Mutating an antibody Fv against a GIY-YIG domain-containing protein

The target, a GIY-YIG domain-containing protein from Hyphomicrobiales: MSNLPFRPYTSVSPPTILWHGQSGVRYPFELWPIGTVFRDHPGVYIFCKPAANGNWDAVYIGETKSFQSRLTDGLAQHHQWVSIVHCGASHLCVMHVPGGLTLRERIETDLRRHIKTPCNLQ

The starting Fv: VH: QVQLVQSGAEVKKPGSSVKVSCKASGGSILFLFFIWVRQAPGQGLEWMGRIMLNSGFANYAQKFQGRVTITADKSTTTAYMELSSLRSEDTAVYYCARANFAIIALVLEDWGQGTLVTVSS VL: DIQMTQSPSTLSASVGDRVTITCRASQSIGKLLAWYQQKPGKAPKLLIYKASTLQSGVPSRFSGSGSGTEFTLTISSLQPDDFATYYCQQTVVQPSTFGQGTKLEIK

The site spans a largely nonpolar stretch from Pro33 to Val37, helical residues including Asp73, Trp81 and Val85, strand residues Ser90 and His91, and a loop bearing Tyr9. Binder residues are marked VH or VL, and unmarked residues are the target's. Numbering is sequential along each chain. All structures and binding effects here are computed predictions, not experimental findings.

VH Phe31 in CDR-H1 rests on Trp81 and Val82, while VH Ile104 in CDR-H3 grazes Val37, Thr72 and Asp73. What happens to binding with VH Phe31→Ala + VH Ile104→Tyr? It is predicted to improve, and this variant becomes the working design. The alanine meets Trp81 and Val85, and the tyrosine lies against Thr72 and Asp73, hydrogen bonding to the latter. Better reach to this polar patch may help, though either mutation could be responsible.

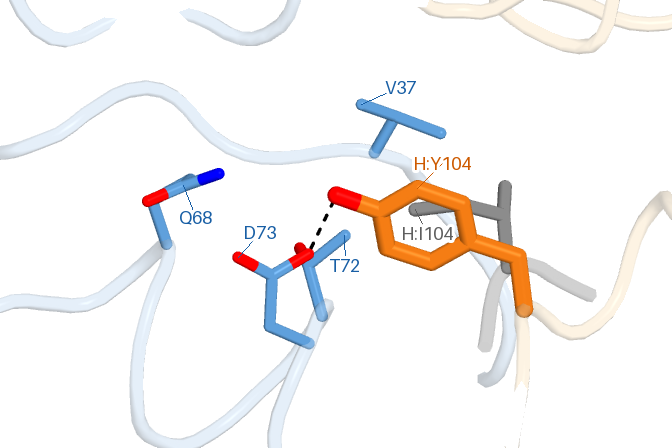
VH Ile104→Tyr, old side chain gray and new orange, with target Val37, Gln68, Thr72 and Asp73 in blue. The close-ups each come from a single predicted structure, whose polar contacts are dashed; some don't hold up in repeat predictions, and the text doesn't count them.

VH Leu30 touches Val82, and VH Leu106 brushes Gly35 and Val37. Does VH Leu30→Ile + VH Leu106→Asn make a weaker binder? No, predicted binding is about unchanged, and the working design stays. The isoleucine adds Val85 and His86, the asparagine finds no lasting contact, and the salt bridge from VL Lys50 to Asp73 disappears. Gains and losses may cancel.

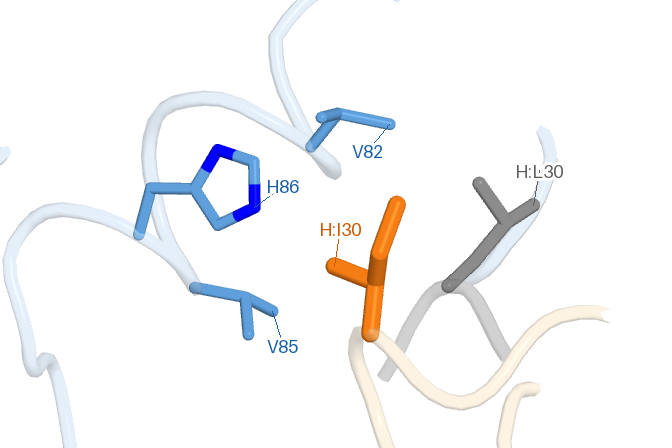
VH Leu30→Ile beside Val82, Val85 and His86.

VH Ser55 in CDR-H2 sits against Ser90, and VH Ala105 against Gly35. Does VH Ser55→Asp + VH Ala105→Ile leave binding better or worse? Far worse, by prediction. The variant cannot be placed reliably on the target, so contacts offer no explanation. Added charge or bulk may not fit where small residues sat.

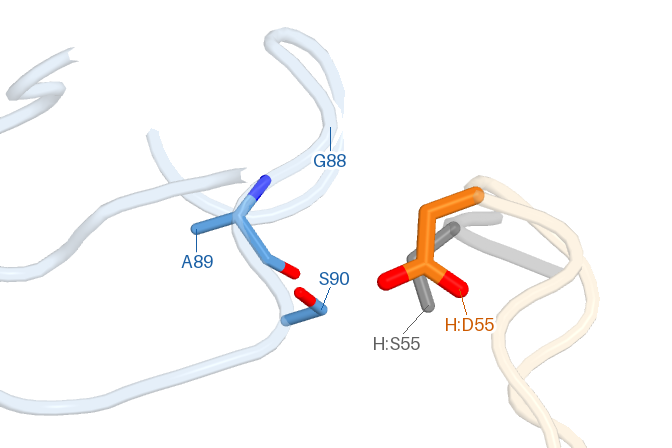
VH Ser55→Asp beside Gly88, Ala89 and Ser90.

VH Phe101 nestles among Ile34, Leu75, Ala76 and Trp81, while VL Thr91 skims Val37. With VH Phe101→Met + VL Thr91→Val, does binding drop? No, it holds steady in the model, and neither mutation is kept. Methionine retains Leu75 and Trp81, and valine still only skims Val37. A long, flexible nonpolar side chain can apparently stand in for the ring.

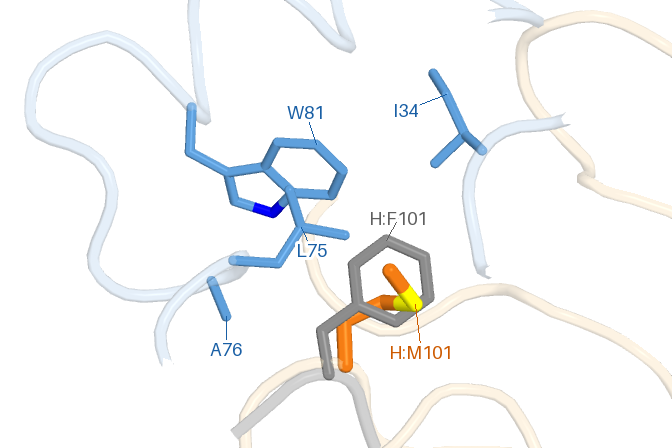
VH Phe101→Met among Ile34, Leu75, Ala76 and Trp81.

VH Leu30 contacts Val82, and VH Ala102 lightly touches Asp73, Ala76 and Gln77. What happens with VH Leu30→Pro + VH Ala102→Pro? Predicted binding gets weaker. VH Pro30 leaves Val82 and merely grazes Trp81 and Val85, VH Pro102 gains nothing, and the VL Lys50 salt bridge is lost. Proline's constrained backbone may suit one or both loops poorly.

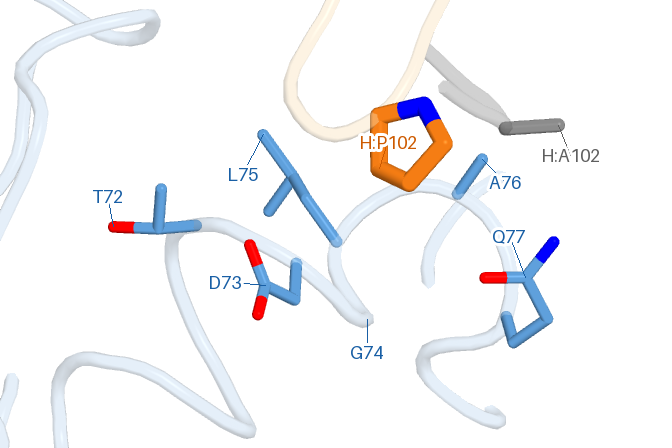
VH Ala102→Pro beside the stretch from Thr72 to Gln77.

VH Ser55 meets Ser90, while VH Tyr104 lies on Thr72 and hydrogen bonds to Asp73. Does VH Ser55→Lys + VH Tyr104→Leu weaken the binder? Yes, it is predicted to be much weaker. No dependable bound arrangement emerges, so the cause is uncertain: a long charged side chain near Ser90, the missing tyrosine, or both.

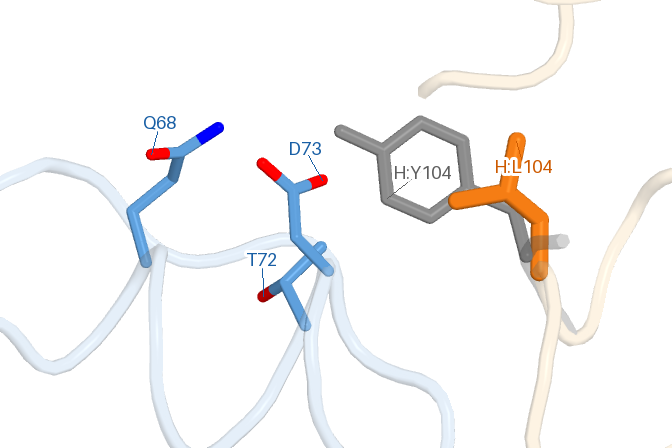
VH Tyr104→Leu, overlaid on the working design's pose, with Gln68, Thr72 and Asp73.

In CDR-L3, VL Val93 touches Thr10, and VL Pro95 has no stable target contact. Is binding better or worse with VL Val93→Gln + VL Pro95→Glu? Better, the model predicts, and both join the working design. VL Gln93 lies against Tyr9 and hydrogen bonds to its backbone, while the glutamate finds no partner. VL Gln94 gains a hydrogen bond to Thr36 and VH Leu106 settles onto Val37, so part of the benefit may be indirect.

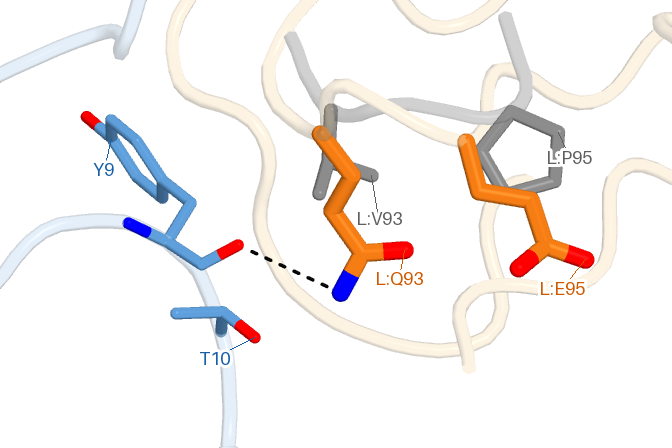
VL Val93→Gln + VL Pro95→Glu with Tyr9 and Thr10.

VH Ser55 still meets Ser90, and VH Phe101 now rests on Leu75 and Trp81. Does binding drop with VH Ser55→Gly + VH Phe101→Leu? Yes, computed binding drops. Glycine hardly reaches Ser90, and leucine keeps Trp81 but loses Leu75. VH Leu30 also slips off Val82 and Val85. Thinner packing probably outweighs a new backbone hydrogen bond to Ala76.

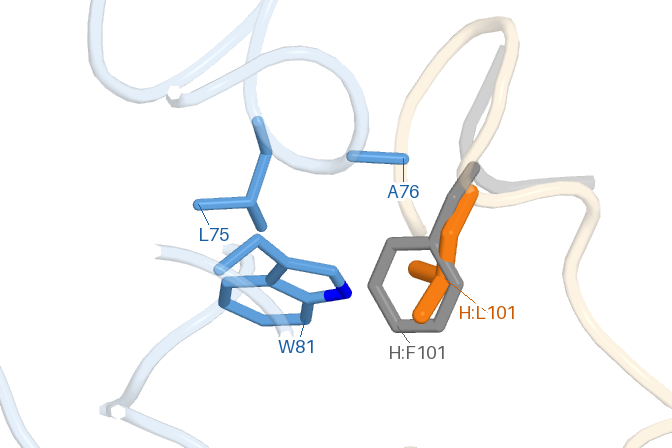
VH Phe101→Leu with Leu75, Ala76 and Trp81.

VH Phe33 covers Ile34 and Gly35, and VH Tyr104 now leans only on Thr72. What does VH Phe33→Tyr + VH Tyr104→Phe do to binding? It weakens in the prediction. VH Tyr33 trades its packing for a hydrogen bond to the Ile34 backbone, while VH Phe104 touches Val37 and Thr72. Burying a hydroxyl near Ile34 may be costly, but removing the other hydroxyl could matter too.

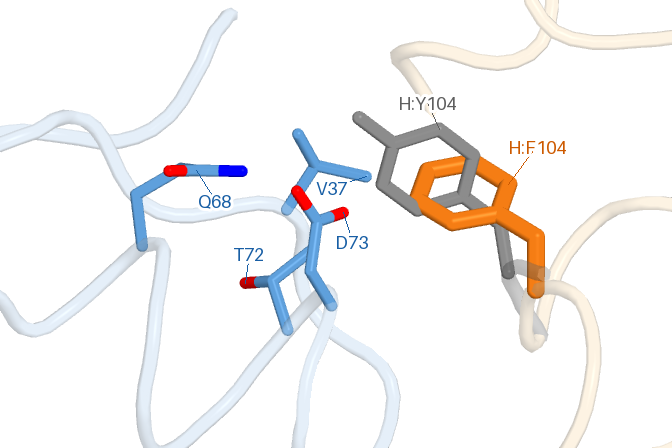
VH Tyr104→Phe with Val37, Gln68, Thr72 and Asp73.

VL Leu32 in CDR-L1 brushes Tyr9 and Val37, and VL Val92 rests on Tyr9. Does VL Leu32→Phe + VL Val92→Asn make a weaker binder? Yes, weaker as modelled. Phenylalanine reaches Val37 and Gln68, and asparagine hydrogen bonds to Arg39, but neither holds Tyr9. The VL Gln93 hydrogen bond and VL Lys50 salt bridge also go. Uncovering Tyr9 plausibly contributes.

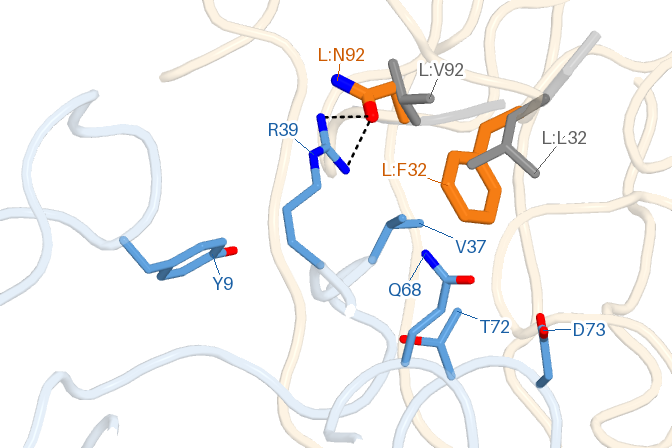
VL Leu32→Phe + VL Val92→Asn with Tyr9, Val37, Arg39 and Gln68.

VL Gln93 hydrogen bonds to Tyr9, while VL Gln94 touches Pro33 and hydrogen bonds to Thr36. Is VL Gln93→Thr + VL Gln94→Ile better or worse? Neither; predicted binding looks about equal, and the working design stands. Threonine only grazes Tyr9 and Thr10, while isoleucine covers Pro33 and Gly35. Nonpolar contact may offset the lost hydrogen bonds.

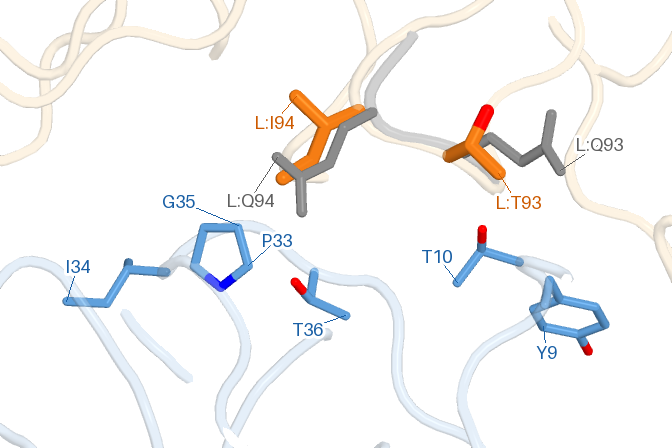
VL Gln93→Thr + VL Gln94→Ile with Tyr9, Thr10 and Pro33 through Thr36.

VH Phe57 spans Pro33, Ser90 and His91, and VH Leu106 sits on Val37. With VH Phe57→Ile + VH Leu106→Ile, does binding fall? Yes, predicted binding falls steeply. VH Ile57 meets Pro50 and Ser90 but loses Pro33 and His91, and VH Ile106 scarcely reaches Val37. Beta-branched side chains may reproduce neither the ring's breadth nor the leucine's fit.

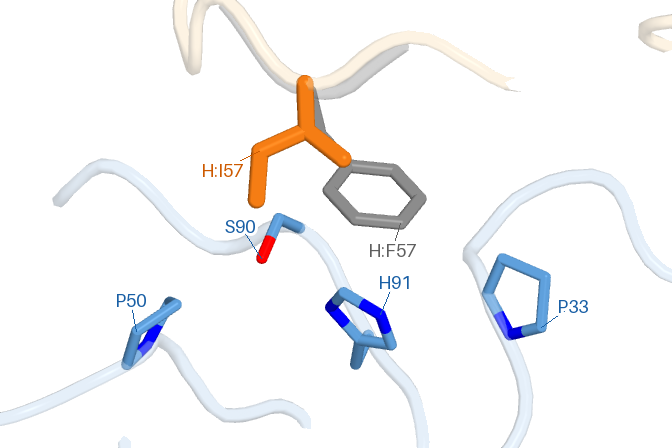
VH Phe57→Ile with Pro33, Pro50, Ser90 and His91.

VH Ala105 lies against Gly35, and VL Gln94 engages Pro33 and Thr36. What happens with VH Ala105→Pro + VL Gln94→Ile? Predicted binding improves, and both enter the working design. Proline contacts Thr72, and isoleucine spreads over Pro33, Gly35 and Thr36. Proline may steady CDR-H3, but the isoleucine's earlier neutral result came with a different partner, so their contributions cannot be separated.

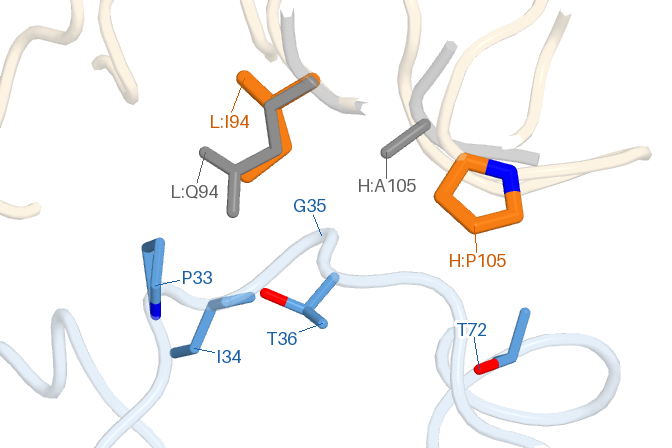
VH Ala105→Pro + VL Gln94→Ile with Pro33 through Thr36, and Thr72.

VH Ile29 makes no consistent target contact, and VH Met52 touches Ile34. Does VH Ile29→Leu + VH Met52→Ile weaken the binder? No, modelled binding is essentially unchanged, and neither is adopted. VH Leu29 remains unengaged, VH Ile52 meets Ser90 instead of Ile34, and VH Ser55 picks up Gly88, apparently an even exchange.

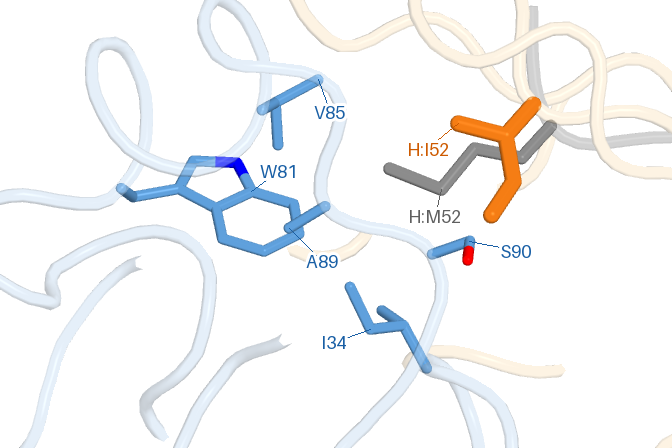
VH Met52→Ile with Ile34, Trp81, Val85 and Ser90.

The best design overall carries VH Phe31→Ala + VH Ile104→Tyr + VH Ala105→Pro + VL Val93→Gln + VL Gln94→Ile + VL Pro95→Glu. It is predicted to bind far better than the start, with a confidently modelled interface.

Its sequence: VH: QVQLVQSGAEVKKPGSSVKVSCKASGGSILALFFIWVRQAPGQGLEWMGRIMLNSGFANYAQKFQGRVTITADKSTTTAYMELSSLRSEDTAVYYCARANFAIYPLVLEDWGQGTLVTVSS VL: DIQMTQSPSTLSASVGDRVTITCRASQSIGKLLAWYQQKPGKAPKLLIYKASTLQSGVPSRFSGSGSGTEFTLTISSLQPDDFATYYCQQTVQIESTFGQGTKLEIK

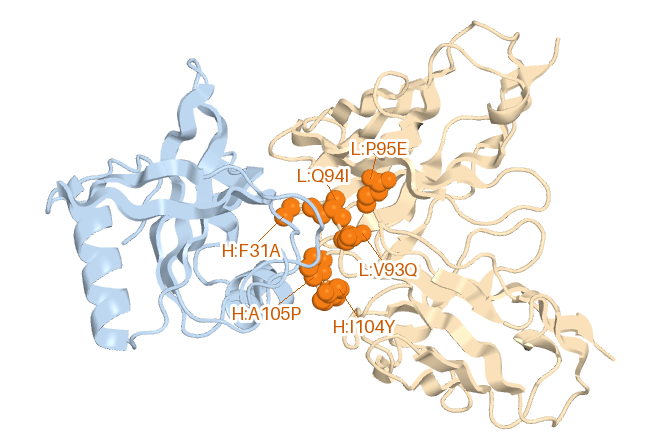
The whole final complex, target pale blue and binder pale orange, with side chains that differ from the start as orange spheres.

The predictions favor nonpolar cover from Pro33 to Val37, supplied by VH Phe33, VH Leu106 and VL Ile94, with VH Arg50 hydrogen bonding to the Ile34 backbone. Around Trp81 they favor small VH Ala31, leucine or isoleucine at VH position 30, and phenylalanine or methionine at VH position 101. Thr72 is served by VH Tyr104 and VH Pro105, Ser90 by small VH Ser55 and aromatic VH Phe57, and Tyr9 by nonpolar VL Val92. The VL Lys50 salt bridge and the CDR-L3 hydrogen bonds appear more negotiable.

The predictions disfavor charge or glycine at VH position 55, losing the ring at VH position 57, replacing VH Tyr104, proline at VH positions 30 and 102, and trading packing on Ile34 or Tyr9 for a hydrogen bond. Because the mutations come in pairs, each single-position preference remains an inference.